# A nanobody against the bacterial DNA repair protein RadC

Target sequence, RadC: MILDSVRLELVTDHRFEIDMETNYAFGVECAGEIFSKKIGKSNVENVGLICLDSTNRIINYACVAIGSIESVKVSIAEIFKIALLSNSSQIIIAHNHPSGVLEITEADISLTKKIGTIAKIFDIKLIDSLIVNSKEEVLSIRENFFMEEA

Starting nanobody sequence: EVQLVESGGGLVQAGGSLRLFCAASGFTVSSRYMAWLRQAPGKRREWVAYINRDGSTEYADSVRDRFTISRDNAKNTVSLQMNSLKPEDTAIYFCAATRLPYINRIYTESGYRHWGQGTQVTVSS

A model of the two together, with the target as the first chain:
């Protein structure tokens, strides 16, 4: 009987440059710039993940879901595989609205709370969940209403 | 480097008018959300008005129909025309800008990255 012995490894997909107005990472604000650049102008729904260390410095970015024209499916397992392998203390997630309309749905709230709850189990803080559009605008789900600490 | 410099403040009698100017350098005013905020003595900064990149505007209820925000792309300036001034309009007025607006922050000081030093407006009764 042949069995595989396996290990886990993050592989850099590609590198990209971000031109920011500040020289240091504020977690949510810097993340908004990255998500706006990476997914904001996409004509399909995407979900992005930013992993941060305990000092609010950004470790990496990953696209964790790419949807069809009408929908995107989010793999919670994929989010946490990346976050754990990155040794994240904190994470930020985002998705884009190709229509340009910045609204928060009940599904967005439910997913944000679920990811926050799971993150807490791993001692990871979900700092925010963001919605971005093609007009370089951002909507913060945390700031739009009170959420329980997840 | 990004800089915002306000001018045009001063002392004016109630019912009077005043025009504030904000000169921008390091970016074009049409590429940003530009705003005026004000701070009365002992109070937090409050949002007064903004003009977004497409030229559309919004105003706080307390100044609606009395104040007009506009921009001059050729001079790279934003202005605030203030009419029918009241003593409660007395404040330091700040010009502010942000490239990537967080829409639910745009009505507070936390929504803006760049600030001028402010210009004093005093409305006497």
């Amino acid at each position: 009987m042949i069995l595989d012995s396996v290990r886990l490894e993050l592989v850099t997909d590609h590198r990209f440059e971000i031109d920011m107005e500040t020289n240091y990472a504020f977690g949510v604000e810097c993340a908004g710039e990255i998500f706006s650049k990476k997914i904001g102008k996409s004509n399909v729904e995407n979900v992005g993940l930013i992993c941060l260390d305990s000092t609010n410095r950004i470790i990496n970015y990953a696209c964790v879901a790419i949807g069809s024209i009408e929908s995107v499916k989010v793999s919670i397992a994929e989010i946490f595989k990346i976050a754990l392998l990155s040794n994240s203390s904190q994470i930020i997630i985002a998705h884009n609205h190709p229509s340009g309309v910045l609204e928060i749905t009940e599904a967005d709230i439910s997913l944000t709370k679920k990811i926050g709850t799971i993150a807490k189990i791993f001692d990871i803080k979900l700092i925010d969940s963001l919605i971005v559009n093609s007009k370089e605008e951002v909507l913060s789900i945390r700031e739009n209403f009170f959420m329980e600490e997840a | 480097e990004v800089q915002l410099v306000e001018s045009g403040g001063g002392l004016v009698q109630a019912g009077g008018s005043l025009r504030l100017f904000c000169a921008a350098s390091g970016f074009t005013v049409s590429s940003r959300y530009m705003a005026w905020l004000r701070q009365a003595p002992g109070k937090r900064r409050e949002w007064v008005a903004y003009i977004n990149r497409d030229g559309s505007t919004e105003y706080a209820d307390s100044v609606r129909d009395r104040f007009t925000i506009s921009r001059d792309n050729a001079k790279n300036t934003v202005s605030l025309q203030m009419n029918s001034l009241k003593p409660e309009d007395t404040a330091i007025y700040f010009c502010a800008a942000t490239r990537l607006p967080y829409i639910n922050r745009i009505y507070t000081e936390s929504g803006y990255r760049h600030w001028g030093q402010g210009t004093q407006v005093t409305v006497s009764s």

The site on RadC is rich in glutamate. It includes a helix bearing Val28, Glu29, Gly32 and Glu33, a strand running from Glu136 to Ser140, a following helix with Glu143 and Asn144, and a loop carrying Glu21. The nanobody's CDR3 loop pairs with the strand through backbone hydrogen bonds and sets Leu100 and Tyr102 between the strand and the first helix. Around them, binder residues Arg32, Arg99 and Arg105 form salt bridges with the glutamates.

All structures and effects on binding described here are computed, not measured. Residues are numbered sequentially along each chain, without an antibody numbering scheme.

## CDR3 along the helix and strand

The Y102W edit is expected to enhance affinity over the starting design. The binder's Tyr102 touches target Val28 and Val138 and hydrogen-bonds to the backbone of Val28 and Gly32. Tryptophan gives up those bonds but lies against a wider patch of RadC: Val28, Glu29, Gly32, Leu130, Val138 and Ser140. Fuller coverage of this largely nonpolar surface probably outweighs the loss. This design becomes the running best.

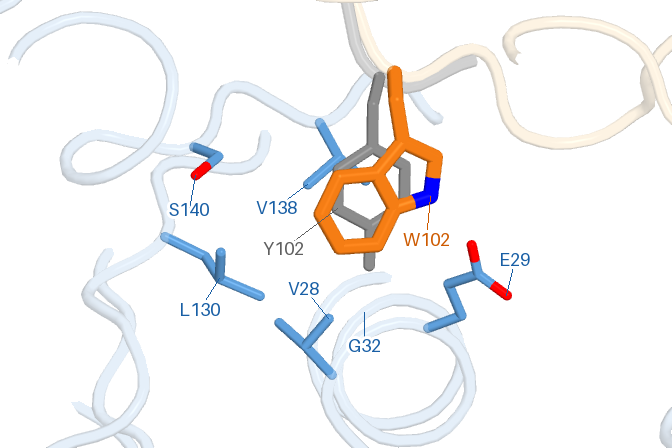
Y102W, with the old side chain in gray, the new one in orange, and target Val28, Glu29, Gly32, Leu130, Val138 and Ser140 in blue. In every panel, a dashed line is a polar contact in that particular model; the text counts only contacts that most of the models share.

With N104K, the design underperforms the running best in silico. The binder's Asn104 hydrogen-bonds to the backbone of target Ser140 and rests against Ser140 and Glu143, whereas lysine touches only Asn144. Despite the acidic surroundings, the lysine finds no salt bridge, so it seems to offer little in return for the lost bond. Asn104 stays.

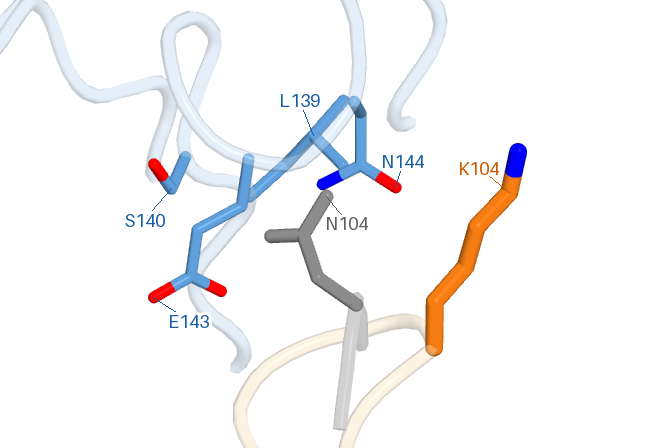
N104K beside target Leu139, Ser140, Glu143 and Asn144.

The W102F design is predicted to bind more weakly. Phenylalanine still meets target Val28, Glu29, Leu130 and Val138, but loses the tryptophan's contacts with Gly32 and Ser140. Since tyrosine also trails tryptophan, the size of the ring system appears to matter, and Trp102 is kept.

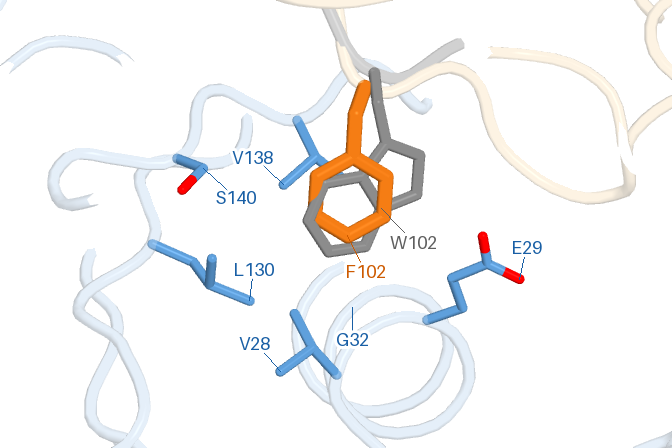
W102F among target Val28, Glu29, Gly32, Leu130, Val138 and Ser140.

For I103N, the predicted effect is negative. The binder's Ile103 lies against target Glu137 while its backbone pairs with that of Val138. Asparagine keeps the pairing and adds hydrogen bonds to target Glu143, Asn144 and the Ser140 backbone. However, the nanobody shifts, losing contacts with target Glu137 and Ser36 and the bond from binder Arg53 to target Lys135. The new polar bonds may come at the expense of the overall fit, and the edit is dropped.

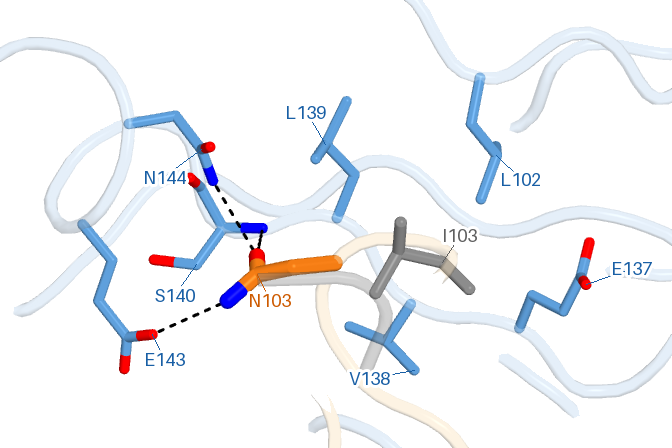
I103N with target Leu102, Glu137 to Ser140, Glu143 and Asn144.

L100K makes the design far less likely to bind, by the model. In the running best, Leu100 nestles among target Glu33, Ser36, Glu136 and Val138. The lysine variant cannot be placed reliably on RadC, so its contacts are unknown. A plausible reading is that this spot calls for a nonpolar side chain, since glutamates offer hydrocarbon stems as well as charged tips. Leu100 remains.

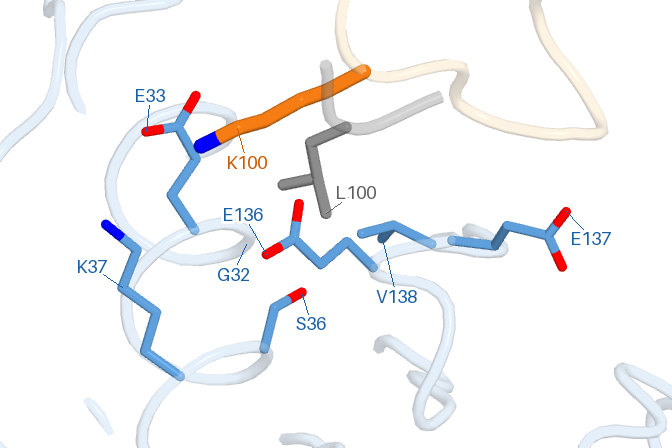
L100K with nearby target residues, including Glu33, Ser36, Glu136 and Val138.

## The later stretch of CDR3

H114N leaves predicted binding about where it was. The binder's His114 only grazes target Glu21 in the running best, and asparagine does the same. Exchanging one marginal contact for another apparently matters little, and the edit is not carried forward.

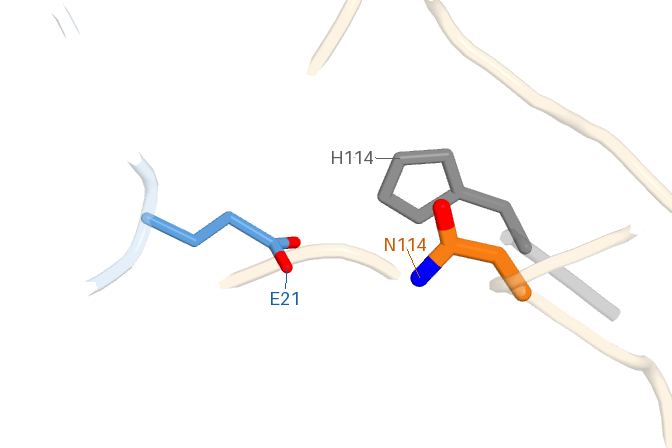
H114N next to target Glu21.

The R113K design performs on a par with the running best in silico. The binder's Arg113 brushes target Thr22 and Glu29, while lysine forms a salt bridge with Glu29. Elsewhere, binder Arg53 loses its bond to the backbone of target Lys135. The changes may cancel, or a salt bridge at this edge may be worth little. Arg113 is retained.

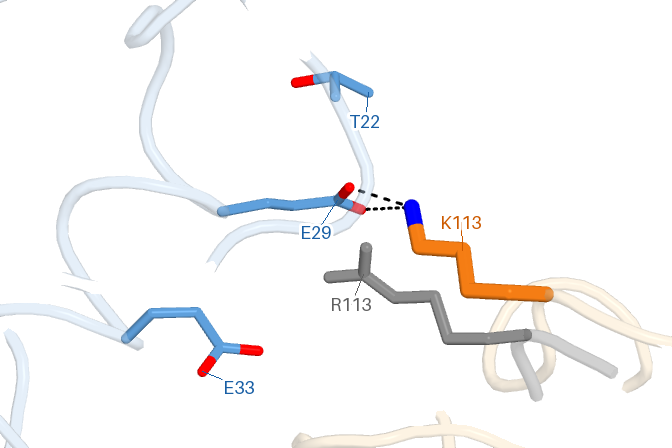
R113K near target Thr22, Glu29 and Glu33.

With Y107K, the nanobody is predicted to bind more tightly. Neither tyrosine nor lysine at binder position 107 makes a lasting contact with RadC, so the contacts do not explain the gain. Added positive charge could suit an acidic site from a distance, but that is conjecture. The running best now carries Y102W and Y107K.

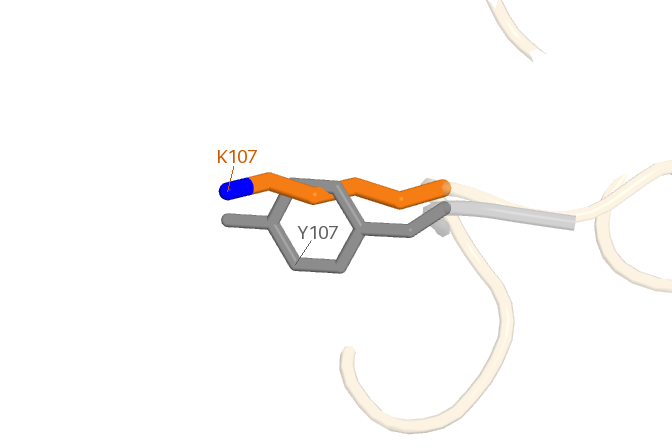
Y107K, with no target residue close enough to be drawn.

## Polar contacts along the target strand

R53W, in CDR2, is expected to reduce affinity sharply. In the running best, Arg53 hydrogen-bonds to the backbone of target Lys135 and forms a salt bridge with Glu136. Tryptophan lies across target Lys135, Glu136 and Glu137 but makes neither polar interaction. Surface contact seems a poor substitute for charge and hydrogen bonding here, and Arg53 stays.

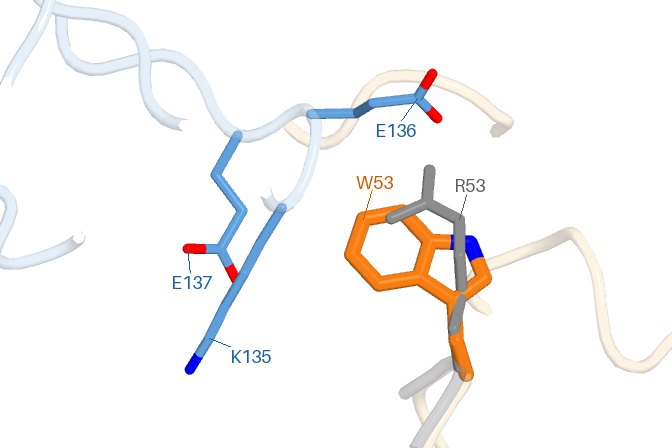
R53W against target Lys135, Glu136 and Glu137.

The predicted effect of N104W is strongly negative. The binder's tryptophan touches target Leu139 and Asn144 and hydrogen-bonds to the latter, but forfeits the asparagine's bond to the Ser140 backbone and its contact with Glu143. The large ring probably cannot sit where the small amide does. The running best is unchanged.

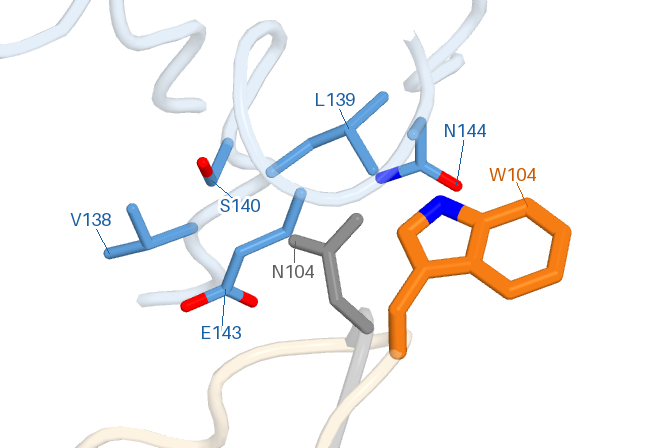
N104W with target Val138, Leu139, Ser140, Glu143 and Asn144.

The design with Y33A, in CDR1, is much less likely to bind, by the model. The binder's Tyr33 hydrogen-bonds to target Glu137, and with alanine no dependable bound arrangement emerges. The edit removes both hydroxyl and ring, so the cost could reflect the missing bond, lost support for neighboring binder residues, or both. Tyr33 is kept.

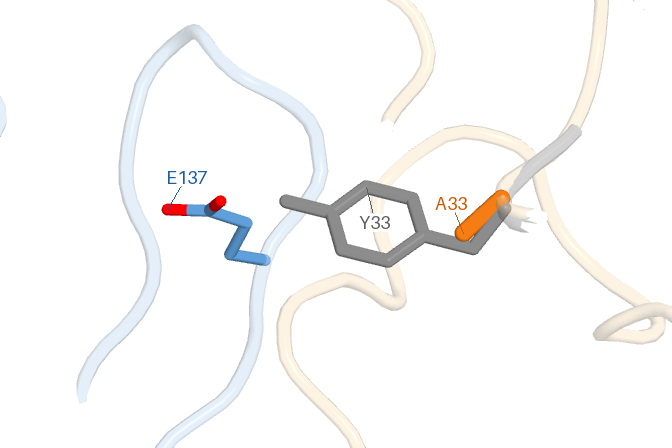
Y33A near target Glu137, with the variant laid onto the earlier design's pose.

N104D underperforms in silico by a wide margin. The nanobody adopts a different pose, in which its Asp104 forms salt bridges with target Lys125 and Arg142 in place of the asparagine's contacts with Ser140 and Glu143. Aspartate matches asparagine in size, but its side chain cannot donate a hydrogen bond and would bring negative charge close to target Glu143. Either feature could disfavor the original pose, and the edit is set aside.

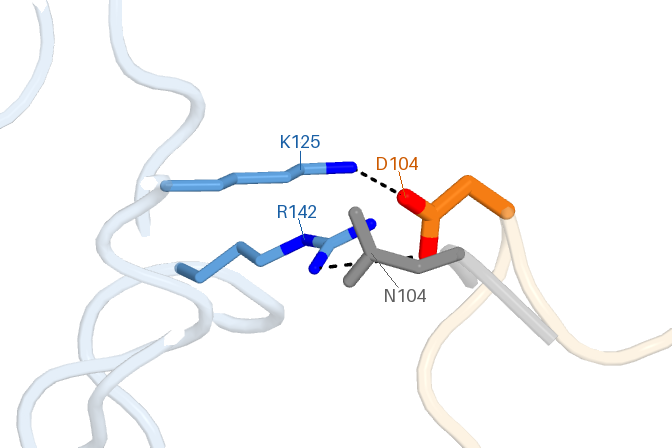
N104D with target Lys125 and Arg142, the old binder laid onto the new pose.

## The flanks near target Glu21 and Asn144

R113H has an essentially neutral predicted effect. Histidine leans on target Glu21 and hydrogen-bonds to it, replacing the arginine's faint contacts with Thr22 and Glu29. As with lysine, a new polar contact from this binder position brings no evident benefit, so Arg113 remains.

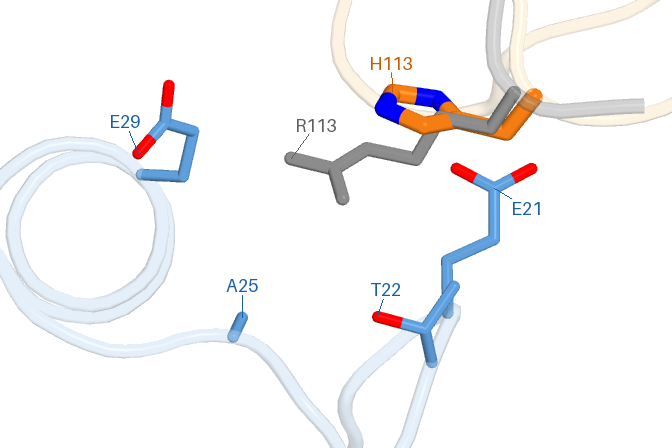
R113H among target Glu21, Thr22, Ala25 and Glu29.

Weaker binding is predicted for N104F. Phenylalanine meets target Leu139, Glu143 and Asn144, but its ring cannot reproduce the asparagine's hydrogen bond to the Ser140 backbone. Lysine, tryptophan and aspartate also lose that bond, which suggests that it is what makes binder Asn104 valuable. The asparagine stays.

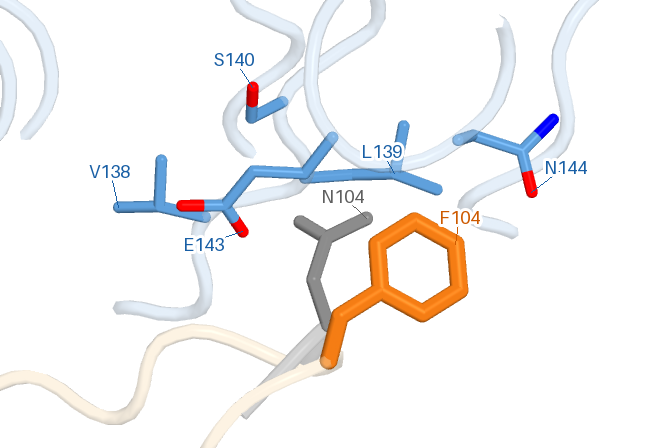
N104F beside target Val138, Leu139, Ser140, Glu143 and Asn144.

The H114M design is about as likely to bind as the running best, by the model. At this stage binder His114 hydrogen-bonds to target Glu21, whereas methionine has no persistent contact with RadC. The bond therefore looks dispensable, but the edit offers no advantage and is not adopted.

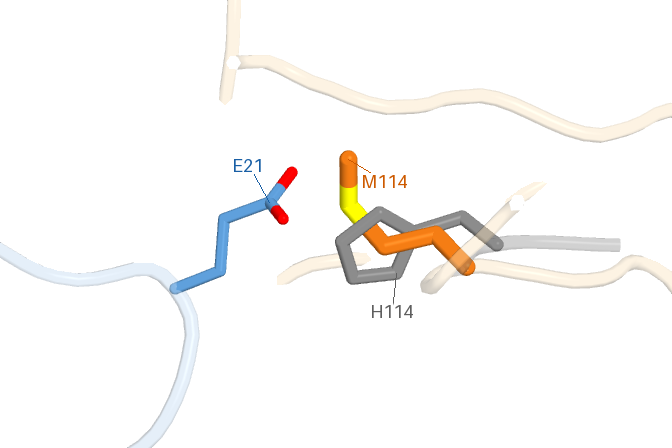
H114M near target Glu21.

## The CDR3 backbone against the strand

P101V outperforms the running best in silico. The binder's Pro101 rests on target Glu137 and pairs with the backbone of Val138. Valine preserves both interactions and adds a backbone hydrogen bond with target Glu136. Proline lacks the amide hydrogen that valine can donate, so extended strand pairing is a likely source of the gain. Nearby, binder Arg99 gains a salt bridge with target Glu136 and binder Ile103 reaches target Leu139, while contacts with target Ser36 and Ser140 are lost by binder Leu100 and Trp102, respectively. The edit is carried forward.

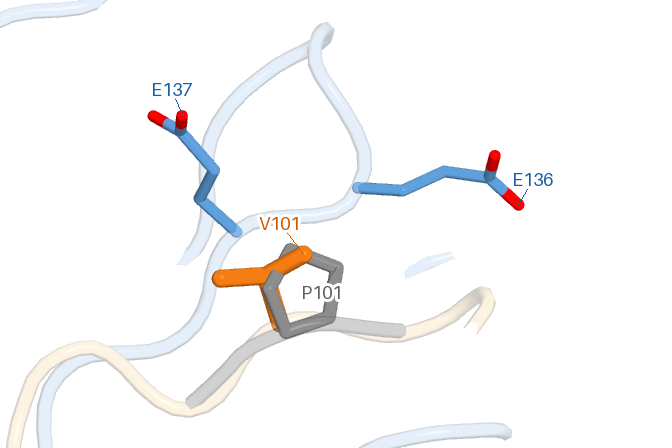
P101V alongside target Glu136 and Glu137.

## The interface as a whole

The best design overall combines P101V, Y102W and Y107K. It is predicted to bind far more tightly than the starting nanobody, and its interface is modelled with confidence.

Final nanobody sequence: EVQLVESGGGLVQAGGSLRLFCAASGFTVSSRYMAWLRQAPGKRREWVAYINRDGSTEYADSVRDRFTISRDNAKNTVSLQMNSLKPEDTAIYFCAATRLVWINRIKTESGYRHWGQGTQVTVSS

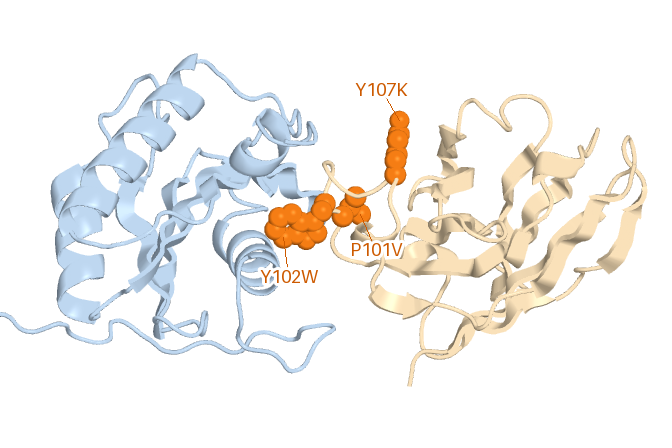
The final complex, with RadC in pale blue, the nanobody in pale orange and the side chains that differ from the start as orange spheres.

For this site, the predictions favor a CDR3 that pairs with the target strand and covers the adjacent surface with nonpolar side chains. On the binder, that means leucine at 100, a residue with a free backbone NH such as valine at 101, the broad tryptophan ring at 102 and isoleucine at 103. They also favor specific polar partners around this core: binder Tyr33 for target Glu137, binder Arg53 for target Lys135 and Glu136, and the small, neutral amide of binder Asn104 for the target's Ser140 backbone.

The binder's Arg32, Arg99 and Arg105 complement the acidic surface, although no edit tests them. Lysine is preferred to tyrosine at 107 without a steady contact, and positions 113 and 114 tolerate the substitutions tried. The changes to avoid, by the model, are lysine at 100, asparagine at 103, a smaller ring at 102, bulk or charge at 104, trimming Tyr33 to alanine and trading Arg53 for tryptophan.